Designing a minibinder against a DUF5655 domain

How can a helical binder cover greasy side chains without stranding the charged ones beside them? That is the problem posed by this site on a DUF5655 domain-containing protein from Pleurocapsales, where strands and loops mix aromatic, aliphatic, acidic and basic residues. Every structure and binding effect described here is computed, and none is measured.

Target sequence: MTALDKQKVQAIERNFSNVVDFLDRKLHKTNIHLKEVPCYFYQGNESKLEITVFSNPRIATIDVRMINVRNDAREPYFECSYDLADLSMTVWEKAIDDLISKTNEREKDSL

Starting binder, 81 residues: SEREEIKKRAKSLLKEISKRADKIEKELKRKGRLTKEIKKWLDRQMAYLEAYADALEDEEDEQRALQLVSRRLEELRRRGQ

The predicted pose of the binder on its target:
Amino acid sequence: MTALDKQKVQAIERNFSNVVDFLDRKLHKTNIHLKEVPCYFYQGNESKLEITVFSNPRIATIDVRMINVRNDAREPYFECSYDLADLSMTVWEKAIDDLISKTNEREKDSL
Amino acid sequence: SEREEIKKRAKSLLKEISKRADKIEKELKRKGRLTKEIKKWLDRQMAYLEAYADALEDEEDEQRALQLVSRRLEELRRRGQ
Repeated sequence: MTALDKQKVQAIERNFSNVVDFLDRKLHKTNIHLKEVPCYFYQGNESKLEITVFSNPRIATIDVRMINVRNDAREPYFECSYDLADLSMTVWEKAIDDLISKTNEREKDSL
Repeated sequence: SEREEIKKRAKSLLKEISKRADKIEKELKRKGRLTKEIKKWLDRQMAYLEAYADALEDEEDEQRALQLVSRRLEELRRRGQ
């Protein structure tokens, strides 16, 4: 394992902790307790924001999905991933705040 | 209960994965390979399936379903190398 590889693992561990701390403050964790894969959501009337955090170094991503809850197959209409090794916390936190706001706006707009 | 919620989410996950796996299999047959994006998606889904299998280790029906889908994704990943 190179010094660069060790540096990536350390960044992943640090950013994982920071991401979980942020999401614990902003969202409610699901009742599901999956080891190494914390899952968070916000449930609107017609849509659901789901965020899953993979700390495993092979994957090391934050998966963000917006799902129409009426879709039987639950395919996302928006999906993106963030790399934990190269994460900008400030940029990522703002992006998540914007998505939460969009989930609320979509609920209002469906009236 | 927490266990019932885990079962519900596992069933939902299996439905989503199977539907997208159908599309991936069609692409693999047509093009003979998978994109890097699809390969990463497969790897993430196998991690999800592993986590649910660990959480549901005492649930025989769910275990069988999770393992069947996991084996399918592993095969698609191997064919699309």

The starting binder has no reliable modelled position on the target. Each round makes substitutions in the best design so far, the incumbent, and compares the result with it. Substitutions always refer to the binder.

1. Q: Could R44Y weaken the interaction with the target? A: Yes, it is predicted to weaken it. A flexible, positive side chain on helix 2 becomes a neutral aromatic one. Neither version docks convincingly, so no contact can explain the loss. The starting design remains the incumbent.

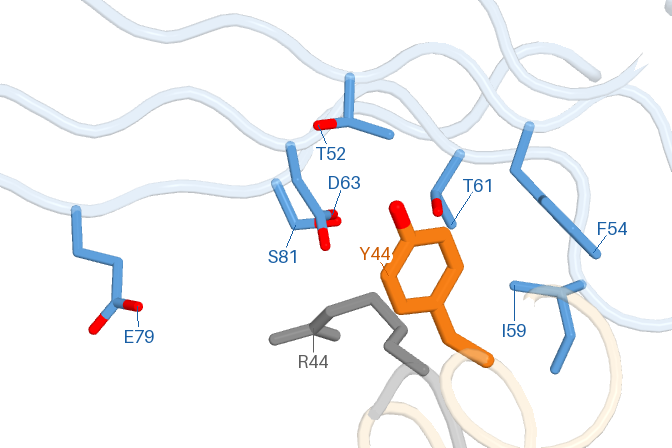
R44Y near target F54, I59 and D63, with the old side chain gray, the new one orange and target residues blue, as in all the close-ups. Each close-up shows one of several predicted models, with close polar atoms joined by dashes; the discussion ignores those that don't recur across predictions.

2. Q: Would Y48T+A51M+Y52L be expected to bind less well than the incumbent? A: Yes, weaker binding is predicted. Helix 2 gives up two aromatic rings and gains a methionine. The binder's placement stays uncertain, leaving the cause unknown, and the substitutions are dropped.

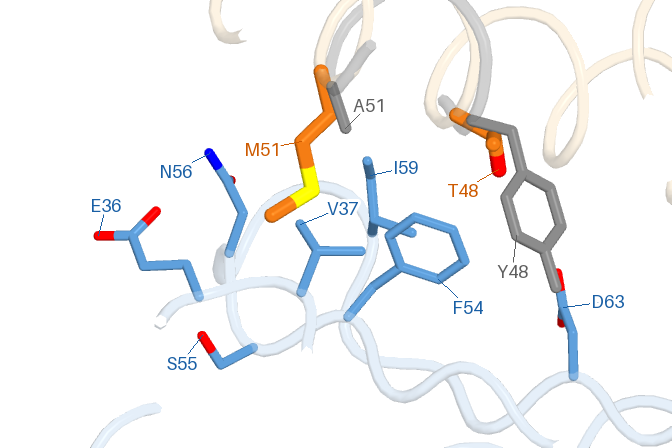
Y48T and A51M near target V37, F54 and I59, with the old binder laid onto the new pose.

3. Q: Identify the impact of E16D+A51Y on predicted binding strength. A: Predicted binding strength decreases. An acid on helix 1 shortens and a small residue on helix 2 becomes bulky. There is still no dependable interface to interpret, and neither change is kept.

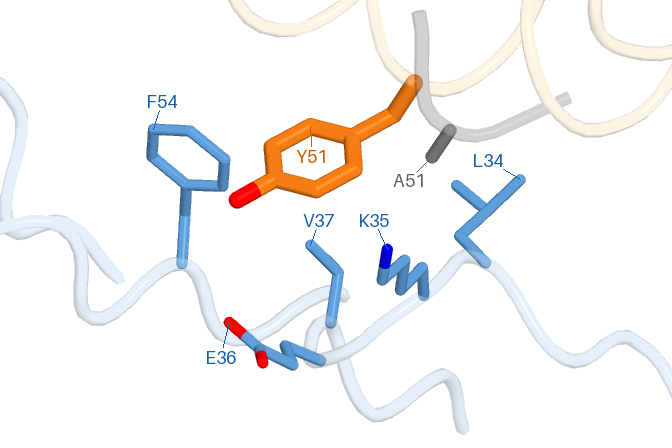
A51Y near target L34, K35 and V37.

4. Q: Could R9F+L13H+I24V weaken the interaction? A: Unlikely; the prediction is that it strengthens it. The binder now takes up a credible position, with F9 on helix 1 resting against target I32 and R74. H13 and V24 make no lasting target contact. A ring covering nonpolar surface is a plausible anchor, though its contribution is not isolated. All three enter the incumbent.

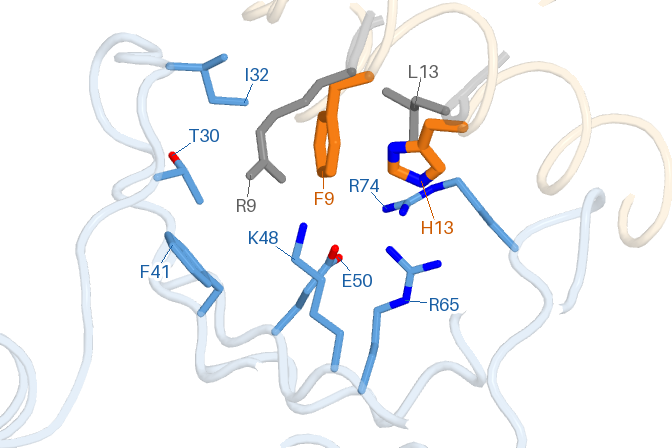
R9F and L13H near target I32, F41 and R74.

5. Q: Would E5M+E16F+Y48L be expected to bind less well than the incumbent? A: No; better binding is predicted. On helix 1, E5 only grazes target N31 and I32, whereas M5 settles against I32. E16 pairs with target R65 but lies near the like-charged E79; F16 instead lies against R65 and P76, presumably relieving repulsion. On helix 2, L48 keeps the tyrosine's contact with target F54 but gives up its packing and hydrogen bond with T52. Elsewhere, binder S12 gains a hydrogen bond to target E50, and binder R20 and K23 replace K19 in pairing with target E75. The three substitutions share the credit and are carried forward.

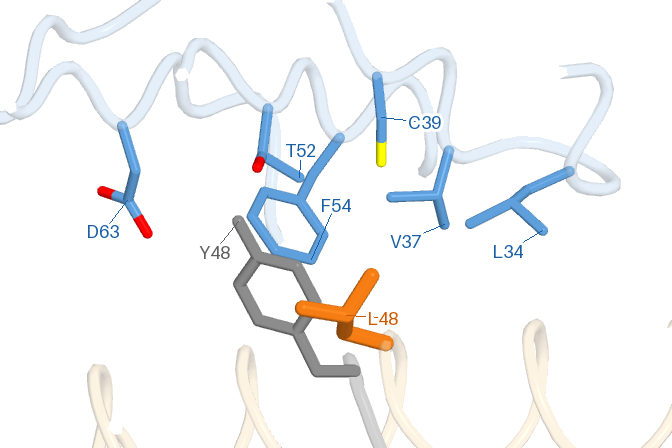
Y48L near target T52 and F54.

6. Q: Identify the impact of A51Y on predicted binding strength. A: Predicted binding strength decreases sharply. A51 on helix 2 nestles against target L34 and V37, and with tyrosine there the binder no longer docks reliably. The likely reason is that the ring needs more room than this arrangement offers. Alanine stays.

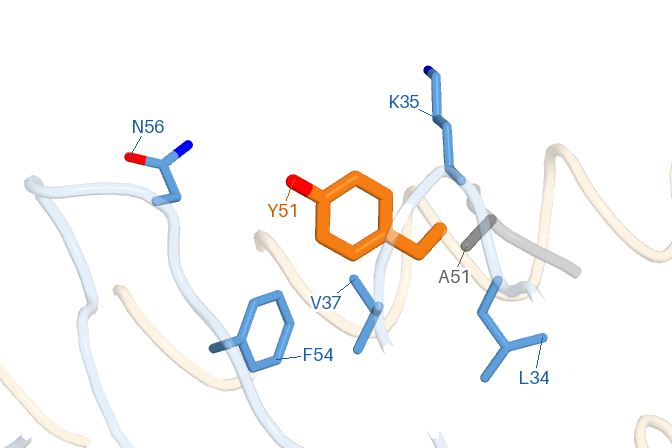
A51Y near target L34 and V37.

7. Q: Could R20K weaken the interaction? A: Unlikely; predicted binding stays similar. R20 on helix 1 forms salt bridges with target E75 and E79, while lysine reaches only E79. This suggests that keeping the positive charge is enough, and that the extra bridge adds little. The incumbent retains R20.

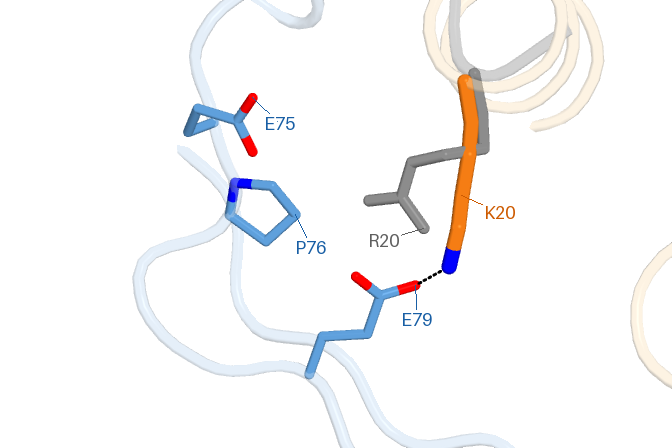
R20K near target E75 and E79.

8. Q: Would K19I+A47I be expected to bind less well than the incumbent? A: No; stronger binding is predicted. On helix 1, I19 takes over the lysine's contact with target A73, without its charge. On helix 2, A47 merely brushes target V37, F54 and I59, whereas I47 fits against F54 and I59. Better nonpolar filling probably helps, but the two effects cannot be separated. Both are kept.

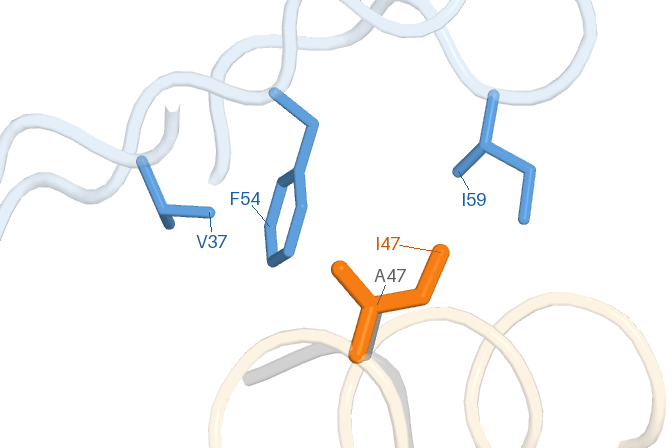
A47I near target V37, F54 and I59.

9. Q: Identify the impact of I19K+L48Y on predicted binding strength. A: Predicted binding strength falls steeply. Both positions return to their starting residues, replacing the aliphatic side chains that meet target A73 and F54, and the binder's placement becomes uncertain. Each restored residue has appeared in an earlier docked design, so the effect seems to depend on context. The incumbent stands.

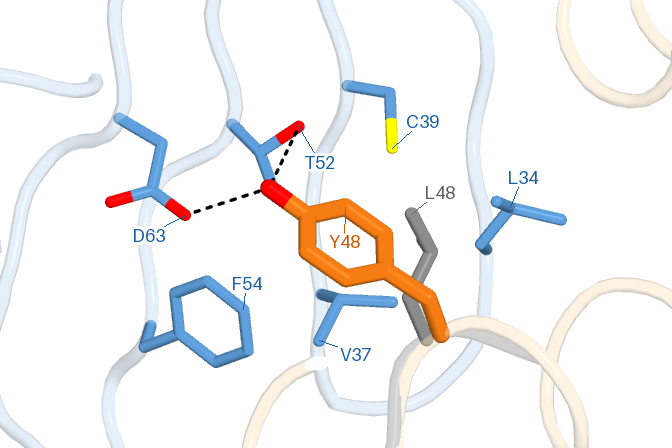
L48Y near target T52 and F54.

10. Q: Could I6M+F16Y+R44Q weaken the interaction? A: Yes, it is predicted to weaken it greatly. On helix 1, position 6 moves from target I32 to L34, while Y16 keeps R65 and P76 and adds a hydrogen bond to E79. Q44 still touches target F54 and I59 and hydrogen-bonds to T61, but loses the arginine's salt bridge with D63 and hydrogen bond to S81. Binder H13 gains a hydrogen bond to target R65, and binder K40 meets target I59. The lost charge pair is a reasonable suspect, although unproven. None is kept.

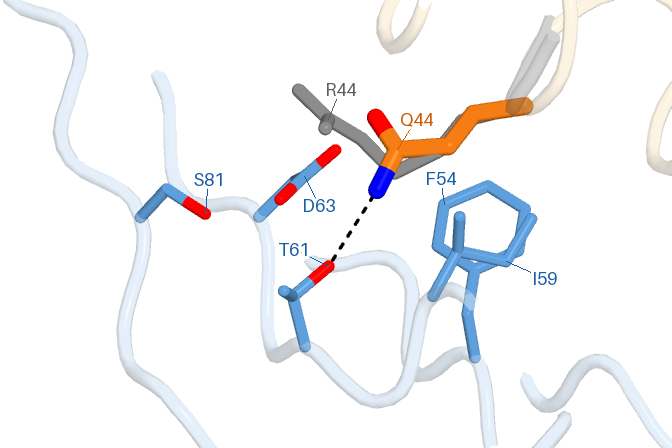
R44Q near target T61, D63 and S81.

11. Q: Would F16M+I19F+I47A be expected to bind less well than the incumbent? A: Yes, much weaker binding is predicted. M16 holds target R65 but loses P76. F19 only skims target A73 and E75, and A47 keeps F54 but loses I59. Binder K15 also leaves target D72. Packing thins on both helices, which plausibly explains the decline, and the variant is set aside.

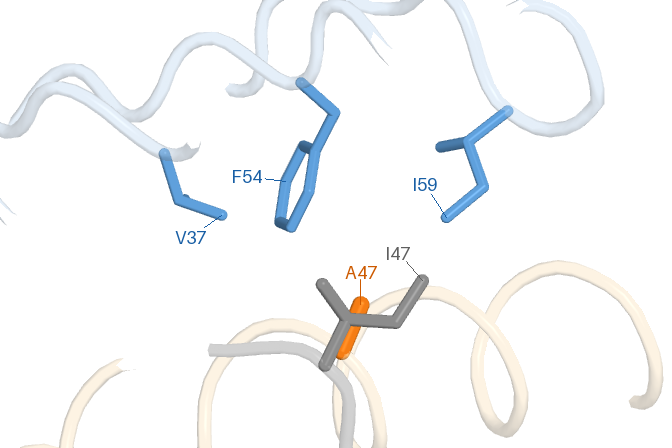
I47A near target F54 and I59.

12. Q: Identify the impact of A51Y on predicted binding strength, now that the incumbent carries I19 and I47. A: Predicted binding strength again decreases sharply. The alanine's fit against target L34 and V37 gives way to an unreliable placement. The two isoleucines apparently do nothing to make room for the ring, and A51 remains.

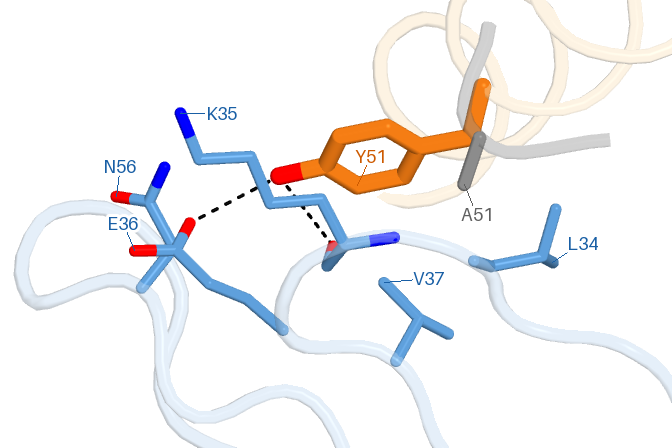
A51Y near target L34, V37 and N56.

13. Q: Could F16L weaken the interaction? A: Yes, it is predicted to weaken it greatly. Leucine still touches target R65 but exchanges P76 for I67. Because this substitution comes alone, it shows that being hydrophobic is insufficient here. A flat ring probably spans the arginine and proline better than a branched chain can. F16 stays.

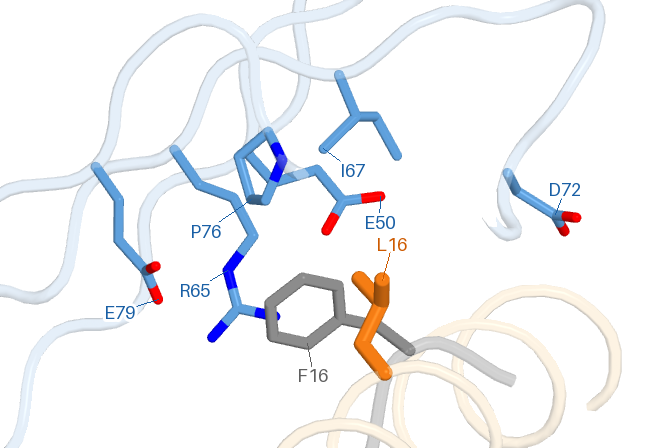
F16L near target R65, I67 and P76.

14. Q: Would F16K+R44L+A55L be expected to bind less well than the incumbent? A: Yes, far weaker binding is predicted. The variant has no trustworthy docked position. It puts a positive charge where F16 meets target R65, removes the arginine that pairs with target D63, and enlarges a helix 2 residue that only grazes target L34. Any of these could contribute, and all are discarded.

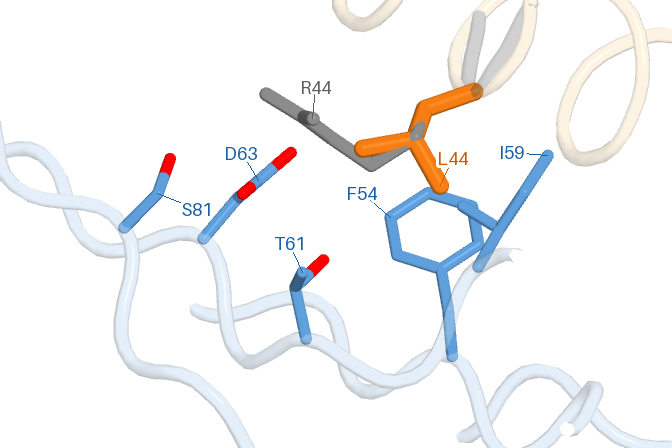
R44L near target F54, D63 and S81, with the variant laid onto the earlier design's pose.

15. Q: Identify the impact of K8E on predicted binding strength. A: Predicted binding strength increases. Neither lysine nor glutamate at this helix 1 position touches the target consistently, so the contacts do not explain the gain. The charge reversal might act through the binder's own stability or longer-range electrostatics. E8 joins the incumbent.

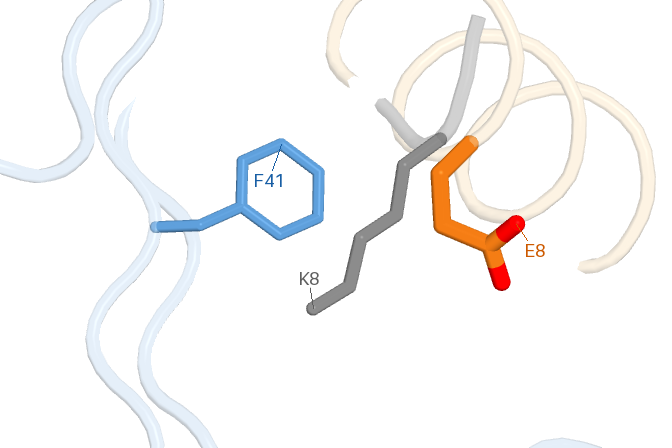
K8E near target F41.

16. Q: Could Y52L weaken the interaction? A: Yes, the prediction is that it does. Binder Y52 on helix 2 spans target I32 and L34, while leucine reaches only L34. Binder F9 trades target F41 for C39 and E50, and binder M5 picks up F41. This rearrangement seems not to compensate for the ring's broader coverage, and tyrosine is retained.

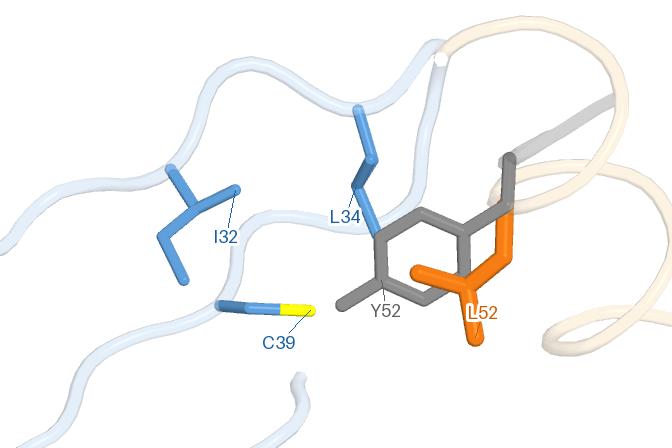
Y52L near target I32 and L34.

17. Q: Would H13S+K39L+A51Y be expected to bind less well than the incumbent? A: Yes, weaker binding is predicted. S13 exchanges the histidine's contact with target F41 for a hydrogen bond to R65, and binder position 39 stays clear of the target. This time Y51 is accommodated, touching target L34, K35, V37, F54 and I59 and hydrogen-bonding to N56, but the binder shifts. Its E2, M5 and I6 gain target I32, F41 and H33, respectively, while its F9, S12 and R44 lose I32, E50 and F54. Making room for tyrosine may come at the expense of established contacts. The incumbent is unchanged.

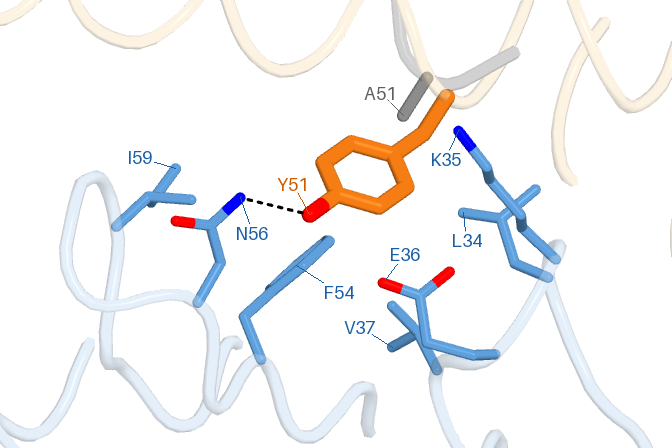
A51Y near target L34, F54 and N56, with the old binder laid onto the new pose.

18. Q: Identify the impact of S12W+F16E+I47M on predicted binding strength. A: Predicted binding strength drops greatly. W12 preserves the hydrogen bond to target E50 and spreads over K48, E50, I67 and V69. M47 adds target V37 and N56 to F54 and I59. E16 forms a salt bridge with target R65, but loses P76 and sits near the like-charged E50. Losing the ring fits round 13 as an explanation, though the other substitutions may also cost something. None is adopted.

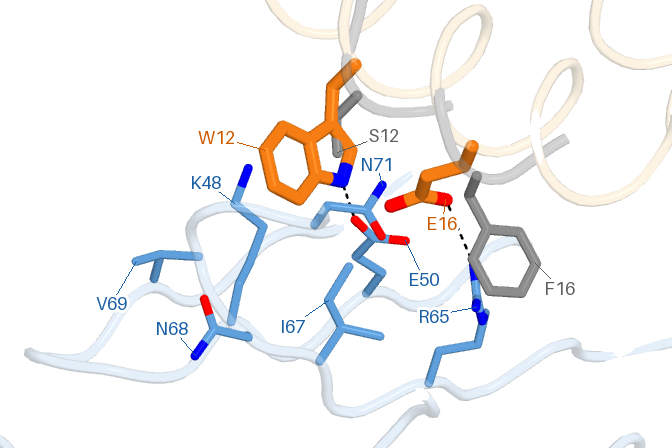
S12W and F16E near target K48, E50, R65 and I67.

The best design overall is the incumbent from round 15, carrying E5M+K8E+R9F+L13H+E16F+K19I+I24V+A47I+Y48L. It has a confidently modelled interface and is predicted to bind far better than the start.

Final sequence: SEREMIKEFAKSHLKFISIRADKVEKELKRKGRLTKEIKKWLDRQMILLEAYADALEDEEDEQRALQLVSRRLEELRRRGQ

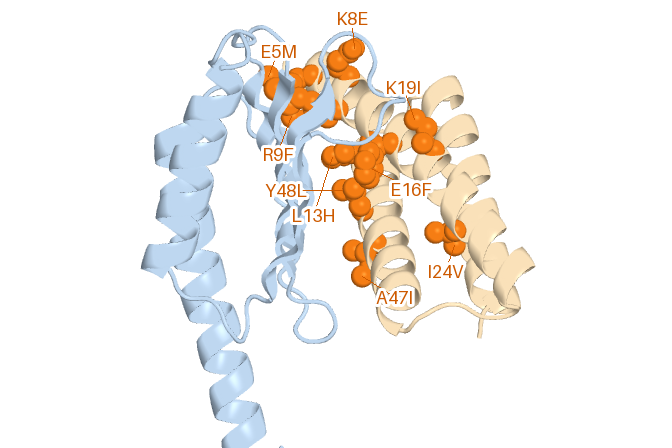
The final complex, with the target pale blue, the binder pale orange and side chains that differ from the start as orange spheres.

What does this target want from a binder? On helix 1, the predictions favor nonpolar M5, I6 and F9 around target I32, with F9 and H13 against F41, phenylalanine at 16 across target R65 and P76, and I19 against A73. Polar partners complete this face: binder S12 hydrogen-bonds to target E50, and positive residues at 20 and 23 pair with E79 and E75. Arginine and lysine serve about equally at 20, and glutamate is preferred to lysine at 8 for reasons the contacts leave open.

On helix 2, the predictions favor R44, whose chain lies along target F54, I59 and T61 while its polar end engages D63 and S81. Aliphatic I47 and L48 cover target F54, a small A51 sits against L34, and binder Y52 spans target I32 and L34. Single substitutions support F16, A51 and Y52 most directly, while most other preferences rest on grouped changes or modelled contacts. The predictions argue against replacing the rings at 16 and 52 with leucine, crowding 51 with tyrosine or, less certainly, removing the charge at 44 or placing one at 16.